Engineer: What is the target?

Analyst: The small subunit of a phage terminase from Bacillota, or possibly one domain of it. The site is mostly helical, with a loop alongside.

Engineer: The target sequence is: MTKKEAYNKELNKLNEIFQDVEESDKKLVEGLIQDAAFLYAENYSLKKILDETGMIKIHPDNPSLQKPLPIAKEYRQNLNSYSIVVKSLSSVLQKKIDDDDDDMGDYE

The starting design, a 67-residue minibinder, is: KKKKKKKKSDDDKDKIVKRLELLKESVEDMLEMADEVFDEDDDGGDFKKVLKEVLDDLDKLIKKAKK

Modelled complex:
């Protein structure tokens, strides 16, 4: 699966998850969805590079690791960014749950 | 056979649960990939811990949505 295919697959999934968000959240969620899918695809691609080179684990003690160091840094930055983005996305879903939890709003 | 607005409330629960489960699946994929890249004690361990916290939060939300 290519990087572009991984991005589109994850983007389509996230669009489905958040298709019914409130108008006030649509622009925020659209940006978060794009960021999450991008970061997912980035790390998918970086992992495939590590698999192909036989360097599945990143170990800073190996003298030959100078070239993999930028990949490891990018991977860690992507994980950090992804966790922030998905926490924000989960908060949108939590808000829908909290609104339903207390009770019957005014359903038409 | 369903009839009225009561179906709307049940459908909302099912939708929210499915959406949370789909989001959880994406986070699990990212954690699985991170496990293959980093050992537990490496720099990546801290970020895997953050993802595990996200999964725990999602599990709590799923339980709440099913109530």

What kind of evidence is this?

Analyst: Every structure and outcome is computed, not measured, with a model's rating of the interface standing in for binding.

Engineer: What does L23N+V37M+F47Q do to the binder?

Analyst: Computed binding goes down. N23 hydrogen-bonds to target S90, where leucine packed. M37 loses target K47, and Q47 loses target R76. Reduced packing may be responsible, but no replacement can be singled out.

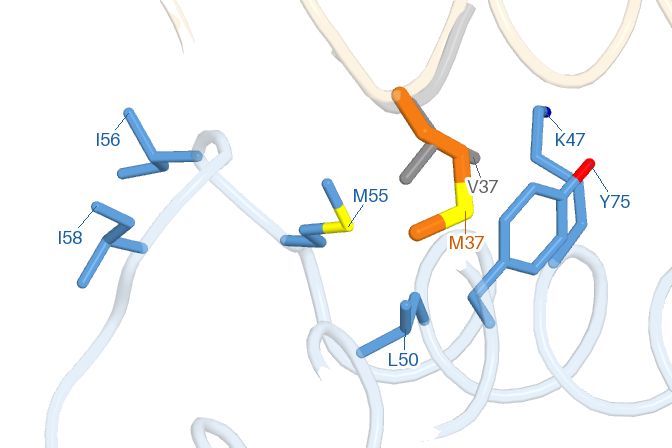
V37M near target K47, L50 and Y75, with the old side chain gray, the new one orange and target residues blue. Dashes in these pictures mark polar contacts in a single prediction; the text counts only contacts that most of the models share.

Engineer: And D43E?

Analyst: Predicted affinity is about the same. The longer acid gives up the salt bridge to target R76, which suggests that pairing contributes little.

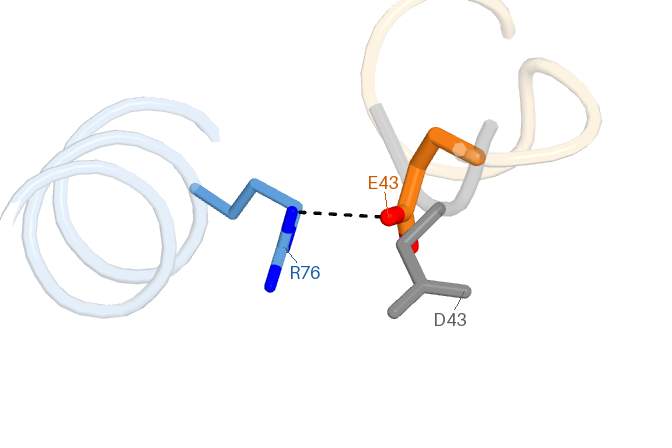
D43E beside target R76.

Engineer: How does E36L+G44E+A65M fare?

Analyst: It is level by the score. L36 trades a salt bridge with target K47 for packing on I56, while E44 and M65 hardly reach the target. The starting design remains the running best.

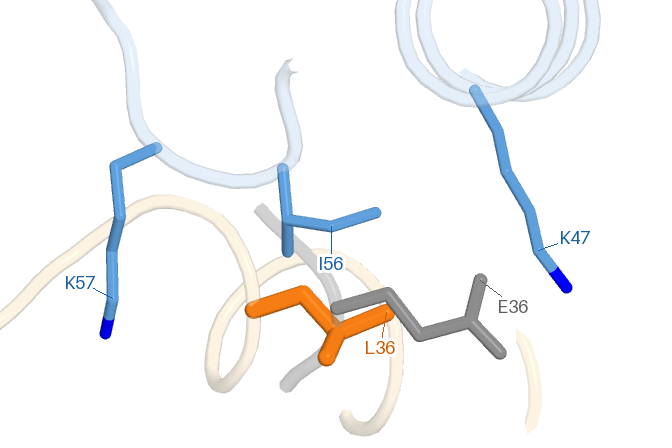
E36L with target K47, I56 and K57.

Engineer: What about V50L?

Analyst: It is predicted to improve binding and becomes the running best. Leucine keeps target S83 and extends to I84, plausibly burying more nonpolar surface. Elsewhere, binder V37 gains a backbone hydrogen bond with target K57.

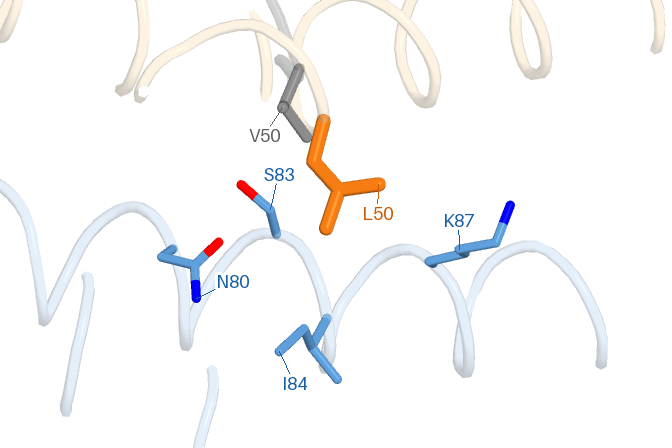
V50L near target S83 and I84.

Engineer: And V37T+L51P+L61E on top of that?

Analyst: Predicted affinity is lower. T37 loses target K47, Y75 and the backbone bond to K57. P51 loses target Y82, and E61 hydrogen-bonds to target Q94 but leaves I97. Proline may also disturb the binder's second helix.

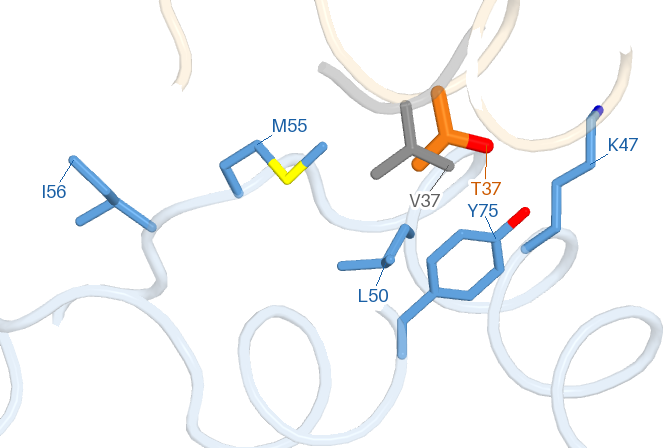
V37T among target K47, L50, M55 and Y75.

Engineer: What happens with R19I+A34V+D57E?

Analyst: Computed binding goes down sharply. I19 packs on target I17, F18 and L93, but forfeits arginine's hydrogen bond to the I17 backbone and salt bridge to D20. V34 reaches target L79, while E57 loses the bridge to target K87. The lost polar contacts may outweigh the added packing.

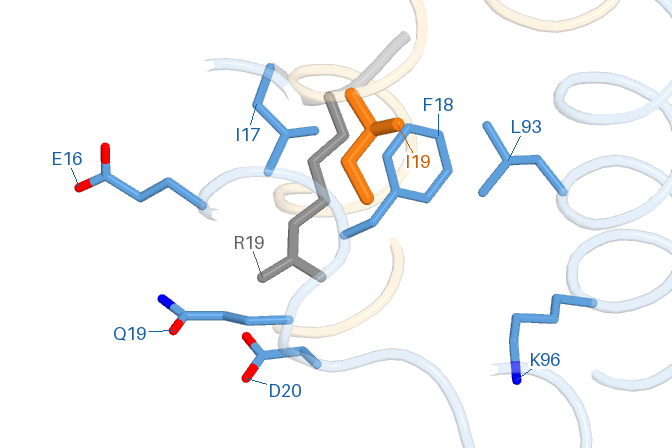
R19I near target I17, F18, D20 and L93.

Engineer: What about F47Q alone?

Analyst: Computed binding stays about level, so it is not kept. Glutamine maintains packing on target R76 and L79 and adds a hydrogen bond to N80. An aromatic ring seems dispensable here.

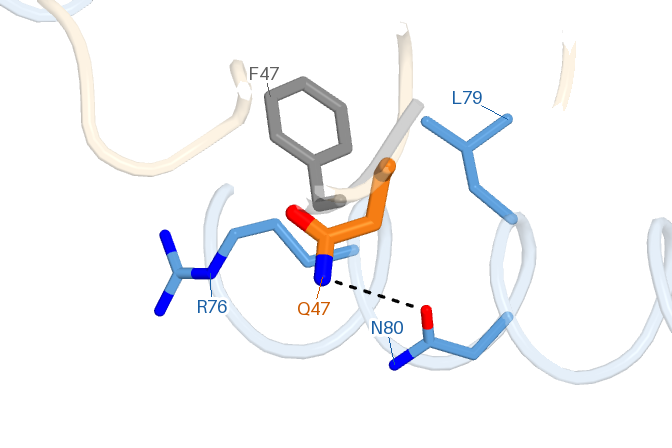
F47Q with target R76, L79 and N80.

Engineer: And D43L+F47Q+V54N?

Analyst: That variant is superior by the score and takes over as the running best. L43 packs on target P60, where aspartate had no stable contact by this stage. Q47 again bonds to target N80. N54 leaves target K87 for S83 and V86, hydrogen-bonding to the S83 backbone. Since F47Q alone is neutral, the gain probably involves the other replacements.

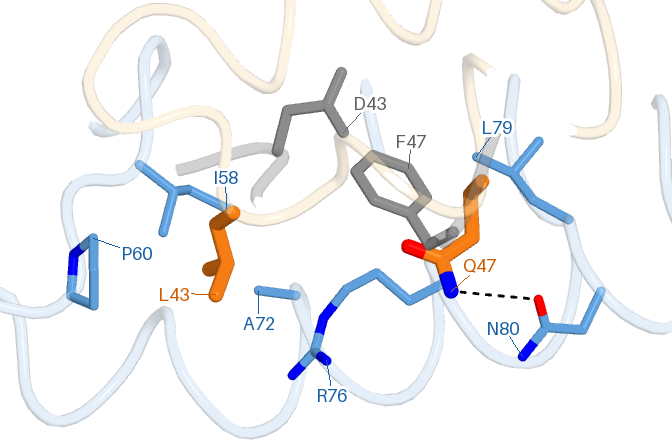
F47Q and D43L near target P60, R76, L79 and N80.

Engineer: What comes of R19N+K24R+L61M+K67Q?

Analyst: Predicted affinity is higher, and all four carry forward. N19 keeps the hydrogen bond to the target's I17 backbone and removes a positive charge near target K96. Binder K15 takes over the salt bridge to target D20. M61 adds packing on target I97, while R24 and Q67 make no lasting contact. Less repulsion and more packing could both help.

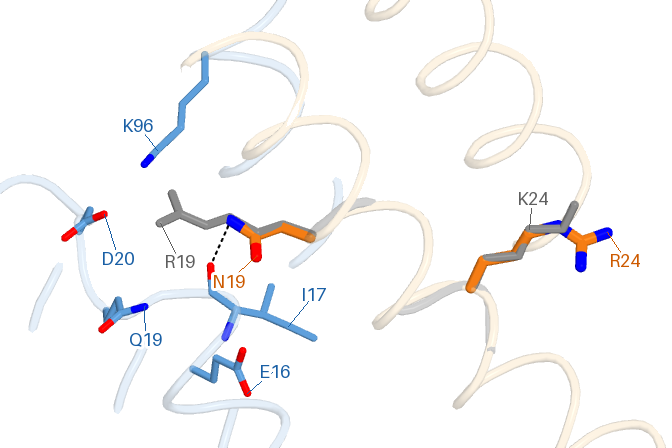
R19N and K24R, with target I17, D20 and K96.

Engineer: How about V37W?

Analyst: It is predicted to impair binding. Valine nestles against target K47, L50, I58 and Y75, with backbone bonds to K57 and I58. Tryptophan touches only target L50 and I56 and loses those bonds, so it is probably too bulky.

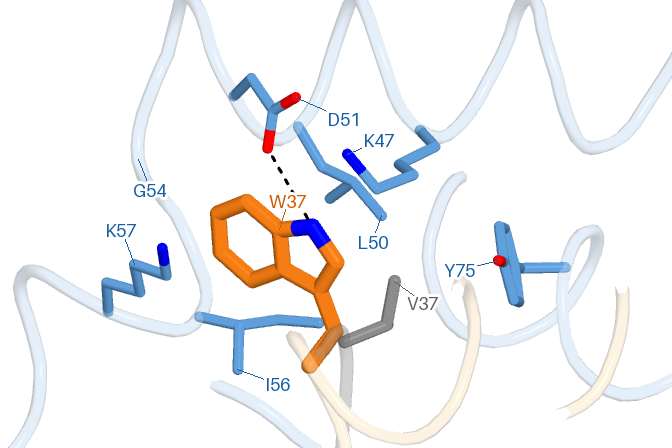
V37W among target K47, L50, I56, K57 and Y75.

Engineer: And F38Y?

Analyst: It is inferior by the score. Tyrosine keeps target Y75 and R76 but swaps packing on A72 for a hydrogen bond to its backbone. That bond may not repay the cost of taking a hydroxyl away from water.

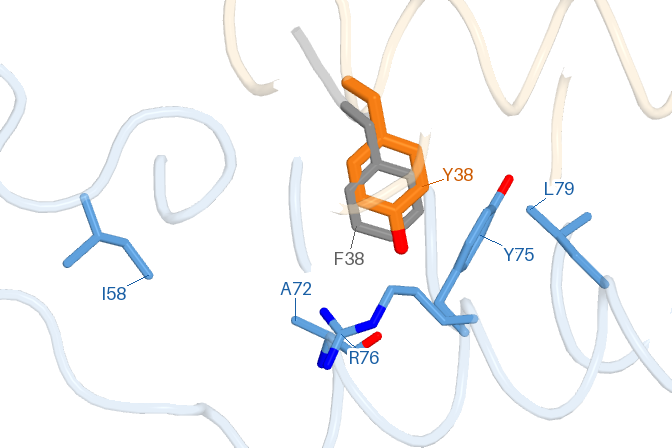
F38Y against target A72, Y75 and R76.

Engineer: What does K15S+Q47L+N54V give?

Analyst: Computed binding goes down. S15 drops the salt bridge to target D20, L47 cannot hydrogen-bond to target N80, and V54 shifts from target S83 to K87. Binder V37 also loses its backbone bonds. Any of these could matter.

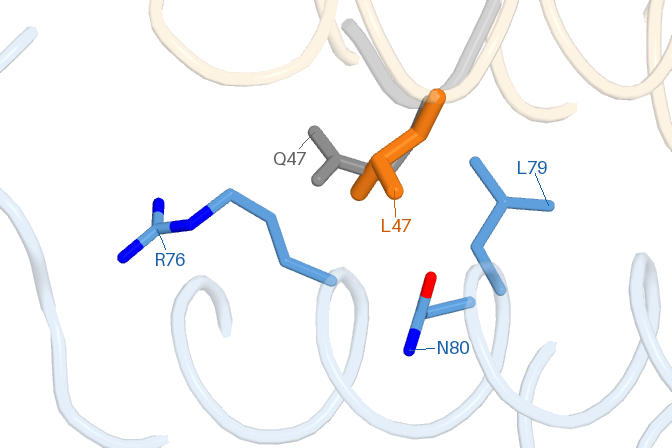
Q47L with target R76, L79 and N80.

Engineer: And K8L+L23F+E36V+N54Y?

Analyst: Predicted affinity is much lower. F23 packs widely, including on target L14, F18 and L89, and L8 adds a backbone bond to target D100. V36 loses the salt bridge to target K47, and Y54 leaves target S83. Crowding by the rings is possible, but the contacts do not explain so large a fall.

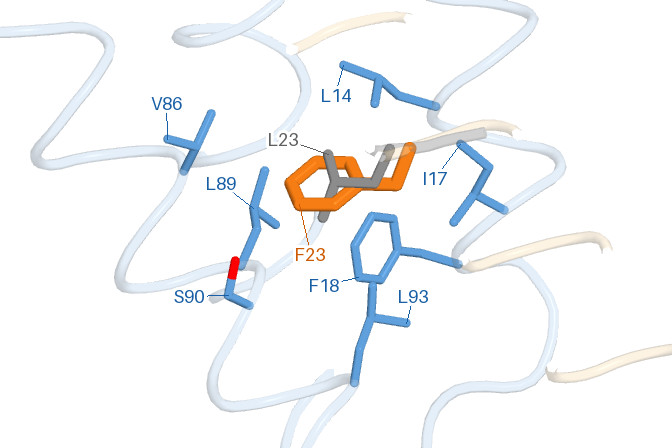
L23F among target L14, I17, F18, V86, L89 and S90.

Engineer: What about M30F+E36K+Q47L?

Analyst: This variant is far inferior by the score. F30 adds packing on target L39, N43 and L79, but K36 puts a positive charge against target K47, and L47 loses target N80. Binder D35 and V37 lose their backbone bonds to the target loop. Repulsion and a displaced helix are plausible causes.

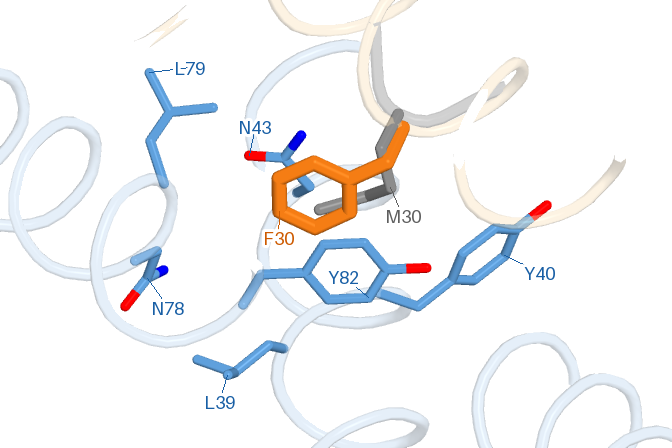
M30F near target L39, Y40, N43, L79 and Y82.

Engineer: And E25D?

Analyst: Predicted affinity is essentially unchanged, and the running best stands. The shorter acid scarcely reaches target K13, so the lost salt bridge appears to count for little.

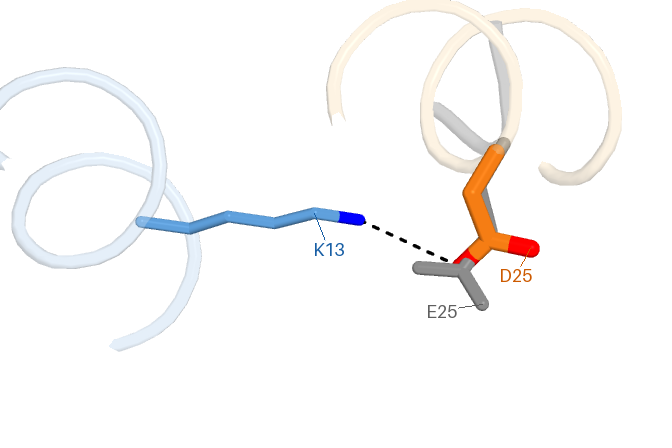
E25D beside target K13.

Engineer: How does K8H+D29E+L51Y turn out?

Analyst: It is predicted to impair binding. H8 still packs on target D100. E29 keeps the hydrogen bond to target Y40 but approaches the like charge of target E10. Y51 gains contacts with target L79 and S83, yet binder D35 and V37 again lose their loop bonds, perhaps because the ring shifts the binder.

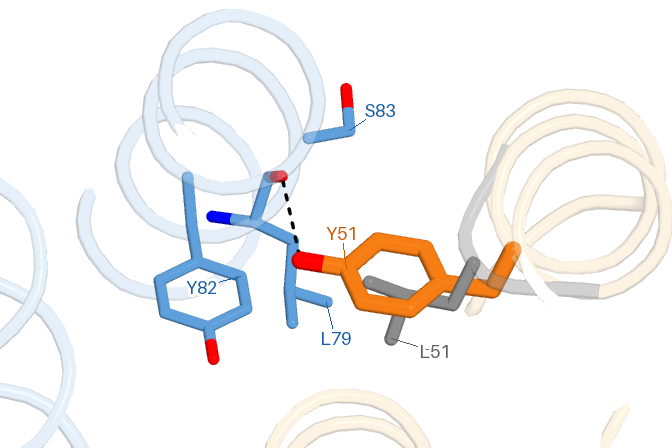
L51Y with target L79, Y82 and S83.

Engineer: Which design is best overall?

Analyst: The one carrying R19N+K24R+D43L+F47Q+V50L+V54N+L61M+K67Q. Its predicted affinity is far higher than the starting design's, and its modelled interface is confident.

Its sequence is: KKKKKKKKSDDDKDKIVKNLELLRESVEDMLEMADEVFDEDDLGGDQKKLLKENLDDLDKMIKKAKQ

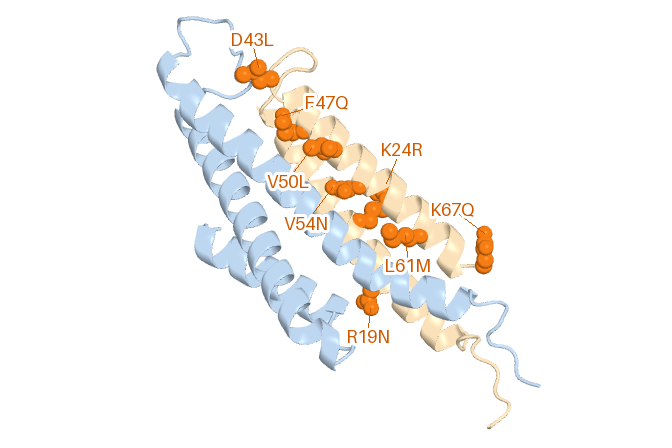
The whole final complex, with the target pale blue, the binder pale orange and side chains that differ from the start as orange spheres.

Engineer: So what does this target want from a binder?

Analyst: The predictions favor a nonpolar contact strip with well-placed polar partners. Binder V37 fits against target L50, I58 and Y75, its backbone bonded to the loop, and F38 packs on target A72, Y75 and R76. Leucine suits binder position 50, against target S83. Binder M30, M33 and L51 cover target Y40, Y44 and Y82.

With support only from combined replacements, the predictions also favor binder L43 on target P60, M61 on target I97, and neutral amides at binder positions 19, 47 and 54, facing target I17, N80 and S83. The salt bridges from binder positions 25 and 43 look expendable.

They disfavor bulk at binder position 37 and a hydroxyl on the ring at 38. Less certainly, they argue against aromatic rings at binder positions 23, 30, 51 and 54, like charges near target E10, K47 and K96, and extra packing that costs the backbone bonds to target K57 and I58.